The target is a DUF4189 domain-containing protein from Mycobacterium: MLSEMGMLPEVPVPPRIHYGAIAYAPTGEWGKSRNYLTLAKAEEVALDQCGLDTCKVLINFKRCGAVAYDGSTYHGGSGLTLSDAMADAINRLGAGRIVNWLCNGL

Starting antibody Fv, with its heavy chain (HC) and light chain (LC) each numbered sequentially: VH: QVQLVQSGAEVKKPGSSVKVSCKASGGSIIPDEVSWVRQAPGQGLEYLGYILILLGIANYNEKFKGRVTITADKSTSTAYMELSSLRSEDTAVYYCAREDLNASKPSEEGDVWGQGTMVTVSS VL: DVVMTQSPLSLPVTLGQPASISCRSSQSLLQSDGNNALNWFQQRPGQSPRRLIYKASNRDSGVPDRFSGSGSGTDFTLKISRVEAEDVGVYYCMQYSGNTDTFGQGTKLEIK

Modelled complex:
Amino acid sequence: MLSEMGMLPEVPVPPRIHYGAIAYAPTGEWGKSRNYLTLAKAEEVALDQCGLDTCKVLINFKRCGAVAYDGSTYHGGSGLTLSDAMADAINRLGAGRIVNWLCNGL
Amino acid sequence: QVQLVQSGAEVKKPGSSVKVSCKASGGSIIPDEVSWVRQAPGQGLEYLGYILILLGIANYNEKFKGRVTITADKSTSTAYMELSSLRSEDTAVYYCAREDLNASKPSEEGDVWGQGTMVTVSS
Amino acid sequence: DVVMTQSPLSLPVTLGQPASISCRSSQSLLQSDGNNALNWFQQRPGQSPRRLIYKASNRDSGVPDRFSGSGSGTDFTLKISRVEAEDVGVYYCMQYSGNTDTFGQGTKLEIK
């Protein structure tokens, strides 16, 4: 049972701000990361997993990220929900299909 | 492990419609695409279309456009394929398959196929 | 639509011998990222299909290393270095570069 109202640390547990990133090389290699406390670390992990000097972060996100590909271009998108992230990626690309996604946990 | 369980076999008359369901169990297919493929007896595989479930975006093989409708119910993690104006040549096993959208390296998760649904169209 | 043509359509093979299946597309499957939009599937008798190879040359999880895919553009090959009894079935190539996905006709692999 939670403690009485007002006895919890009602300093809300600050929203746990998690950062994630998805990185791609133009050749289709990728890396991604979730649940990091800093954006810099999230991007570093995604780039390291991607593993090539040509890797670039396509999207960083606090909630969800997605990547679309149309046979020519990889493009990232982000949003508060996975649905928003996928729609954003497709809209920014103008066409294509989702090829990758990730959401931070709560 | 996600499993795809399809609805049971159907016997239909020409001119009618059939709706096959594909329900995920042991996991969710909501972030994924579900594809539909058929196979007439003794024949090869034929693609019907897919749906990106979260956005409700469907894409169809032009051969079947106008007769095939692919939908999904996010609340039940179920995809549907409906084929109208049935003909004897539509007799086939109909499969659903999940494509893992979280992978540009699908070697970490294989594709998942339903068990197939036999649809027989006869007078 | 992109037309996929397989050969041979029937492939009897002696156990332990190699097998090779050809797949040709009516247009290039090479994408700007340097990958080919082509998968290989296996369908064992009485079973649903299973993907073996993605992006022309990458083995799916759990696929034995005796299976390999090669080729680029319009010409692709699936090879089995040493056919085993469990490899009996029909093999399909499939492209996903065009407006709709299309399969080849299938190659039935049988043990002589």
């Amino acid at each position: 049972m939670l403690s009485e109202m007002g006895m919890l640390p009602e300093v809300p547990v600050p929203p746990r701000i998690h950062y994630g990133a998805i990185a791609y090389a133009p050749t289709g290699e990728w890396g991604k990361s979730r649940n990091y406390l800093t954006l810099a670390k999230a991007e570093e992990v995604a780039l390291d997993q991607c593993g090539l000097d040509t890797c670039k972060v396509l999207i960083n996100f606090k909630r969800c990220g997605a990547v679309a590909y149309d046979g020519s271009t990889y493009h990232g998108g982000s949003g508060l929900t996975l649905s928003d992230a996928m729609a954003d990626a497709i809209n920014r690309l103008g066409a294509g299909r989702i090829v990758n996604w990730l959401c931070n946990g709560l | 492990q996600v499993q795809l369980v399809q609805s049971g076999a159907e016997v239909k008359k020409p001119g009618s419609s059939v709706k096959v369901s594909c329900k995920a169990s042991g996991g969710s297919i909501i972030p994924d695409e579900v594809s539909w493929v058929r196979q007439a007896p003794g024949q090869g595989l034929e693609y019907l279309g897919y749906i990106l479930i979260l956005l409700g975006i469907a894409n169809y093989n032009e051969k079947f456009k106008g007769r095939v409708t692919i939908t999904a119910d996010k609340s039940t993690s179920t995809a549907y394929m409906e084929l109208s104006s049935l003909r004897s040549e539509d007799t086939a096993v109909y499969y659903c398959a999940r494509e893992d959208l979280n992978a540009s390296k699908p070697s970490e998760e294989g594709d998942v196929w339903g068990q197939g649904t036999m649809v027989t169209v006869s007078s | 639509d992109v037309v996929m043509t397989q050969s041979p359509l029937s492939l009897p093979v002696t156990l332990g011998q190699p097998a090779s299946i050809s797949c040709r597309s009516s247009q290039s499957l090479l994408q700007s990222d340097g990958n080919n939009a082509l998968n290989w599937f296996q369908q064992r008798p009485g079973q649903s299909p299973r993907r073996l190879i993605y992006k022309a040359s990458n083995r799916d999880s759990g696929v034995p290393d005796r299976f390999s895919g090669s080729g680029s553009g319009t010409d692709f090959t699936l090879k089995i270095s040493r056919v085993e009894a469990e490899d009996v079935g029909v093999y399909y190539c499939m492209q996903y570069s065009g407006n709709t996905d299309t399969f080849g006709q299938g190659t039935k692999l049988e043990i002589k």

All structures and outcomes here are computed predictions, not measurements.

## Variant 1: LC Q31W

The starting design is the first baseline. Its LC Q31, in CDR-L1, rests against target Y69 and G71. With tryptophan there, predicted binding is greatly reduced. The model cannot place the antibody reliably, so the new contacts are unknown, but the indole may be too bulky beside this target loop.

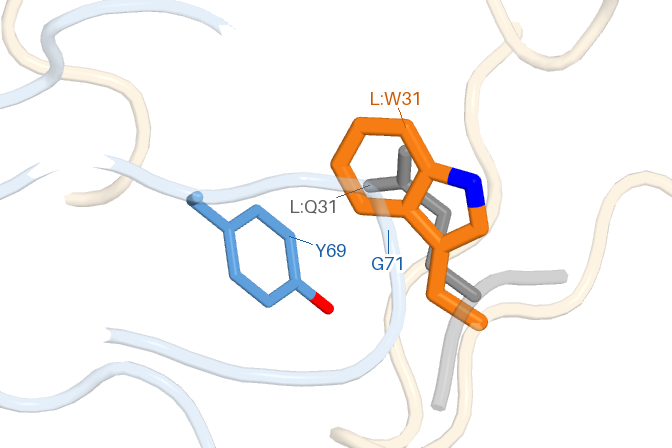
LC Q31W beside target Y69 and G71, with the old side chain gray, the new one orange and the target residues blue. The close-ups each come from a single predicted structure, whose polar contacts are dashed; only those that persist from model to model count as bonds in the text.

## Variant 2: HC E33L/L55K

HC E33 in CDR-H1 forms a salt bridge with target R97, and HC L55 in CDR-H2 lies on the target helix at S83, M86 and A87. This variant ranks far worse and has no dependable pose. Losing the charge pair or pushing lysine onto a largely nonpolar patch could each be responsible.

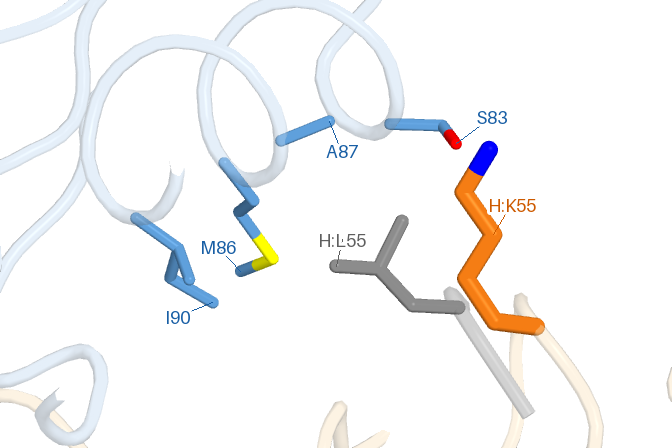
HC L55K overlaid on the baseline pose, with target S83, M86, A87 and I90.

## Variant 3: LC Q31H

Histidine replaces the LC glutamine that touches target Y69 and G71. The modelled interaction gets much weaker, and the docking is uncertain. Histidine is smaller than tryptophan and still polar, which suggests that shape matters here as well as size.

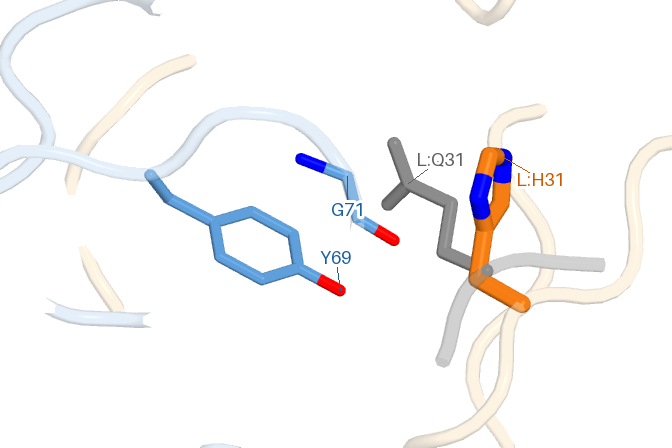
LC Q31H on the baseline pose, near target Y69 and G71.

## Variant 4: LC Q31N

This swap keeps the amide of LC Q31, the neighbour of target Y69 and G71, but shortens the side chain by one carbon. Predicted affinity decreases sharply. No trustworthy pose emerges, though a reasonable inference is that the contact needs glutamine's full reach.

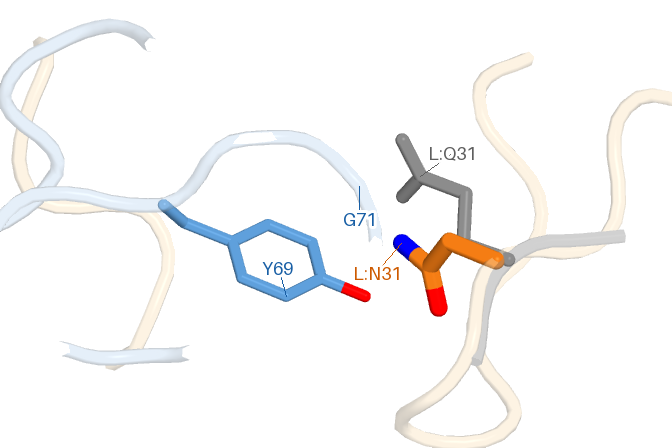
LC Q31N superimposed on the baseline pose, alongside target Y69 and G71.

## Variant 5: HC Y50F

HC Y50 in CDR-H2 leans against target R97, and phenylalanine removes only its hydroxyl. The variant ranks worse, with its placement unresolved. A polar tip may be useful near the arginine, although the tyrosine shows no hydrogen bond to the target that would explain the loss.

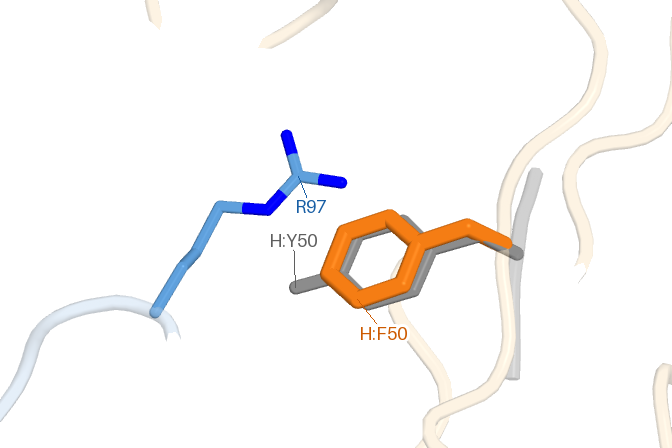
HC Y50F next to target R97.

## Variant 6: HC L54H/LC Q31N

HC L54 in CDR-H2 contacts target L82 and M86 on the helix, while LC Q31 meets target Y69 and G71. The pair is predicted to bind far more weakly, and its contacts cannot be read. LC Q31N is very costly alone, so the effect of histidine on the nonpolar patch stays open.

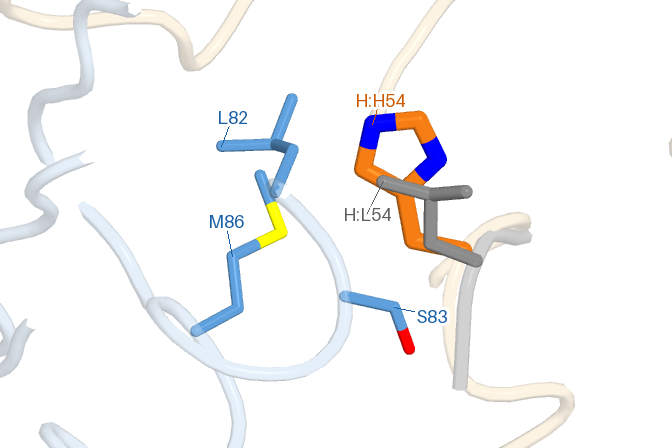
HC L54H laid onto the baseline pose, with target L82, S83 and M86.

## Variant 7: LC S32G

LC S32 in CDR-L1 touches target S72 and shares a backbone-to-backbone hydrogen bond with target G71. Predicted binding is improved with glycine, and this variant becomes the baseline. LC G32 keeps the G71 bond, gives up the S72 contact and adds a hydrogen bond from its backbone to target Y69. Glycine's conformational freedom probably lets the main chain settle more comfortably against the target.

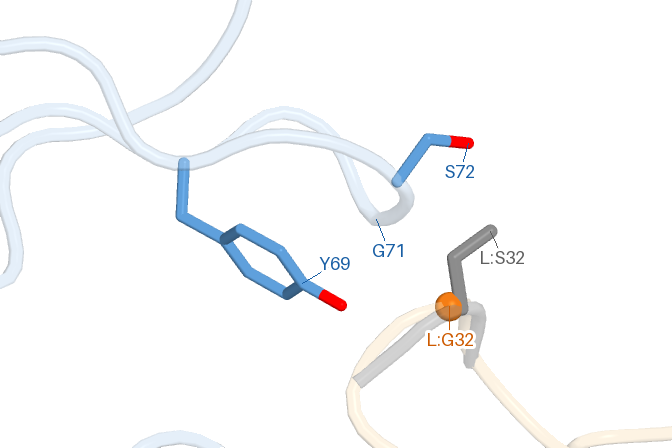
LC S32G with target Y69, G71 and S72.

## Variant 8: LC G32L/D33P

LC G32 bonds through its backbone to target Y69 and G71. Next to it, LC D33 nestles among target T27, Y69 and Y74, hydrogen bonding to both tyrosines. The double swap ranks far worse and yields no reliable complex. Proline lacks both the carboxylate and the backbone NH, while leucine is less flexible than glycine, so either could disrupt the loop's bonding.

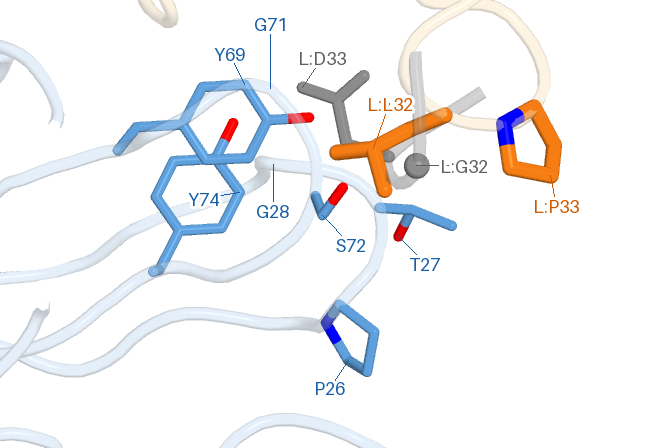
LC G32L/D33P on the baseline pose, with target T27, Y69, G71, S72 and Y74.

## Variant 9: HC L55F/LC D101F

HC L55 sits on target S83, M86 and A87, while LC D101 in CDR-L3 only grazes target R97 in this baseline. With phenylalanine at both, predicted affinity decreases steeply. The pose is uncertain. A rigid ring may fit the helix poorly, or the lost acid may matter near R97 even without close contact.

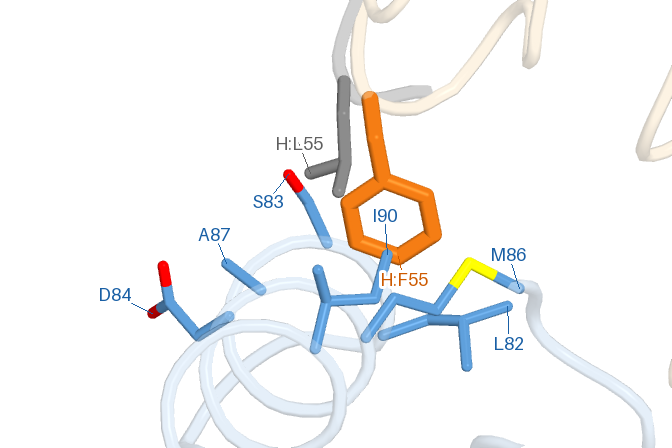
HC L55F overlaid on the baseline pose, near target L82, S83, M86, A87 and I90.

## Variant 10: HC Y50E/LC D33H

HC Y50 flanks target R97, and LC D33 hydrogen bonds to target Y69 and Y74. Predicted binding is strongly reduced, with no credible docking. Glutamate could in principle pair with the arginine, but any benefit may be hidden by histidine disturbing the bonds to the tyrosines.

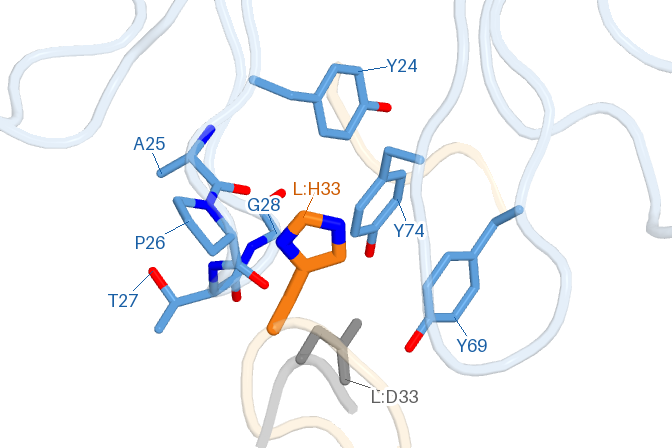
LC D33H placed on the baseline pose, among target P26, T27, G28, Y69 and Y74.

## Variant 11: HC L101Y/LC D33N

HC L101 in CDR-H3 touches target I98 on a strand, and LC D33 engages target T27, Y69 and Y74. The modelled interaction gets far weaker, leaving the geometry unsettled. Asparagine preserves aspartate's size but is neutral and a poorer hydrogen bond acceptor. That could explain the drop, as could crowding by the new tyrosine.

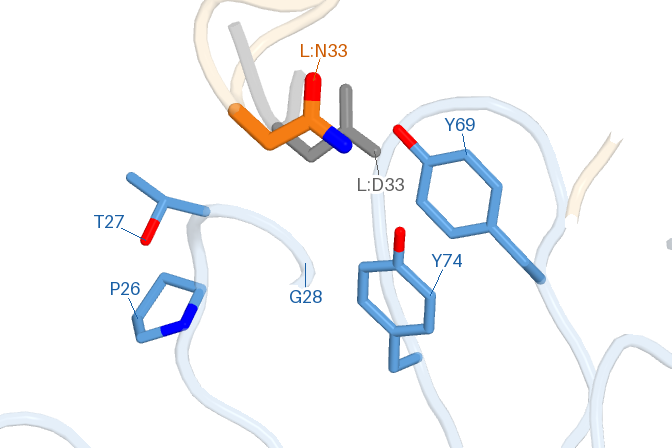
LC D33N on the baseline pose, with target T27, Y69 and Y74.

## Variant 12: LC N35L/D101Y

In the baseline, LC N35 of CDR-L1 makes only marginal contact with target T27, as does LC D101 with target R97. The variant ranks much worse and cannot be placed with confidence. Such light contacts do not explain so large a loss; these small polar residues may support loop shape.

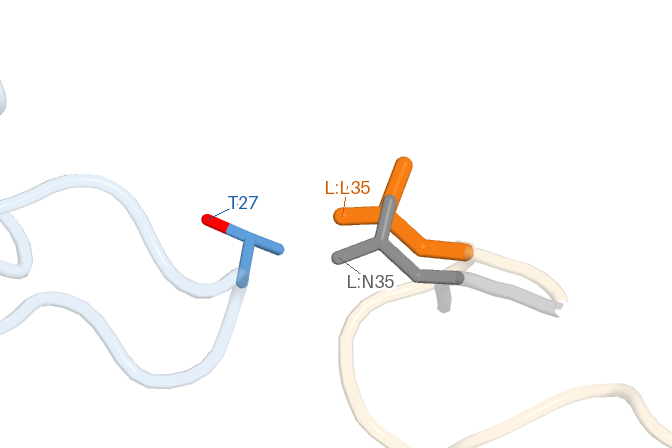
LC N35L superimposed on the baseline pose, beside target T27.

## Variant 13: HC N102Y/LC Q31L

HC N102 in CDR-H3 hydrogen bonds to target K32 and lies against target W101, while LC Q31 touches target Y69 and G71. This combination is predicted to bind much more weakly, without a clear pose. Both swaps trade an amide for a more hydrophobic group. The single swaps at LC Q31 make leucine a suspect, but the tyrosine may contribute.

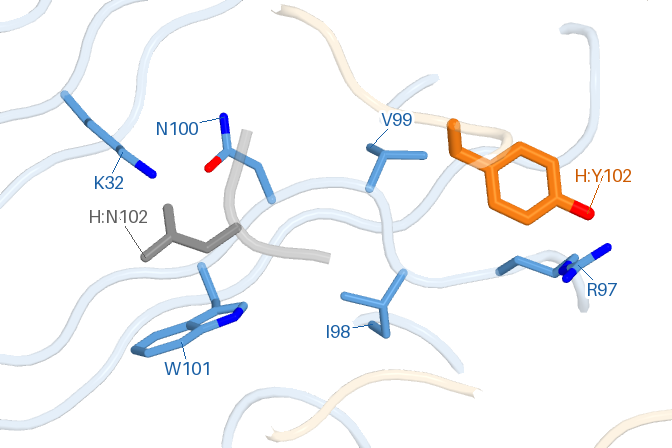
HC N102Y laid onto the baseline pose, with target K32, V99, N100 and W101.

## Variant 14: HC Y50R/L52Q

Both swaps lie in CDR-H2, where HC Y50 rests on target R97 and HC L52 just brushes target M86, I90 and I98. Predicted affinity increases greatly, and both join LC S32G in the new baseline.

HC R50 still lies against target R97 despite their like charges, and HC Q52 only skims target M86. In CDR-H3, HC S104 and K105 gain hydrogen bonds to the backbone of target G28 and W30, respectively. Meanwhile HC L55 loses contact with target S83, HC L101 with target I98, and HC N102 with target K32.

The gain may come from this reseating of CDR-H3, with nearby acids such as HC E33 offsetting the repulsion between arginines. The local contacts do not explain it, and neither swap can be credited alone.

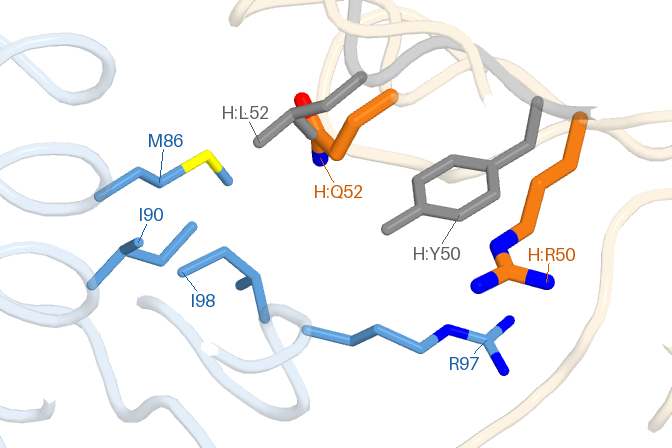
HC Y50R/L52Q with target M86, I90, R97 and I98.

## Variant 15: HC D32V/E33Q

In CDR-H1, HC D32 scarcely reaches target W101, and HC E33 holds the salt bridge to target R97. Removing both charges leaves predicted binding greatly reduced.

HC V32 has no stable target contact, and HC Q33 only grazes R97. Hydrogen bonds appear from the backbones of HC L54, LC G32 and LC G98 to target S83, Y69 and R97, respectively, while HC L54 leaves target M86. The lost salt bridge is the likeliest cause, especially with HC R50 nearby, though the swaps are not separated.

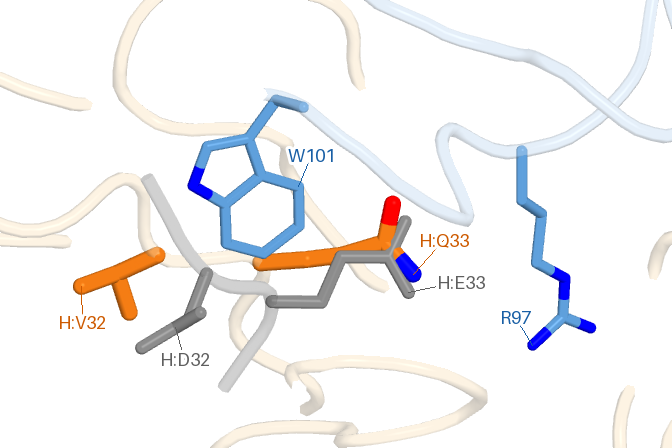
HC D32V/E33Q beside target R97 and W101.

## Variant 16: HC L55W/LC D33N

HC L55 now covers target M86 and A87, and LC D33 retains its bonds to target Y69 and Y74. The variant ranks far worse, and no dependable arrangement is found. Tryptophan may overfill the helix contact, and asparagine may weaken the hydrogen bonding.

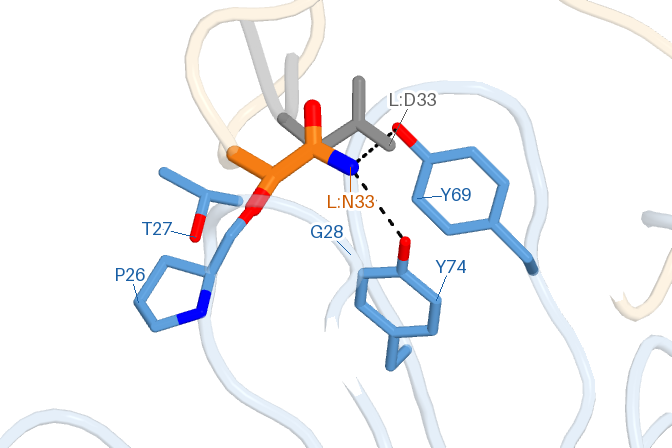
LC D33N overlaid on the baseline pose, near target P26, T27, G28, Y69 and Y74.

## The final design

The best design carries LC S32G and HC Y50R/L52Q: VH: QVQLVQSGAEVKKPGSSVKVSCKASGGSIIPDEVSWVRQAPGQGLEYLGRIQILLGIANYNEKFKGRVTITADKSTSTAYMELSSLRSEDTAVYYCAREDLNASKPSEEGDVWGQGTMVTVSS VL: DVVMTQSPLSLPVTLGQPASISCRSSQSLLQGDGNNALNWFQQRPGQSPRRLIYKASNRDSGVPDRFSGSGSGTDFTLKISRVEAEDVGVYYCMQYSGNTDTFGQGTKLEIK

It ranks far better than the start, and its interface is predicted with moderate confidence.

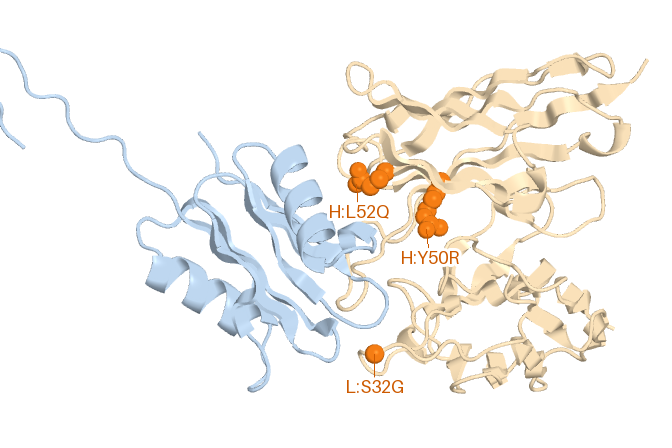
The whole final complex, with the target pale blue, the binder pale orange and the side chains changed from the start as orange spheres.

## What the predictions favor

Around target Y69, G71 and Y74, the predictions favor a compact, polar CDR-L1 with LC Q31, G32 and D33. The evidence is cleanest for the first two: glutamine outranks tryptophan, histidine and asparagine, and glycine outranks serine. LC D33, and LC N35 against target T27, also look worth keeping, although they are only changed in pairs.

At target R97, they favor acidic partners, with HC E33 and E99 forming salt bridges in the final model. Arginine at HC 50 does well in that setting when paired with HC Q52, so a nearby like charge need not rule out a swap. Phenylalanine there ranks below tyrosine.

On the target helix from L82 to A87, the favored design uses medium aliphatic side chains, HC L54 and L55. In CDR-H3, HC L101 lies against target R97 and V99, while polar HC N102, S104 and K105 hydrogen bond around target W30.

The predictions argue against bulky swaps in CDR-L1 and, on the less direct evidence of paired swaps, against removing acids near target R97 or putting charged or aromatic residues on the helix patch.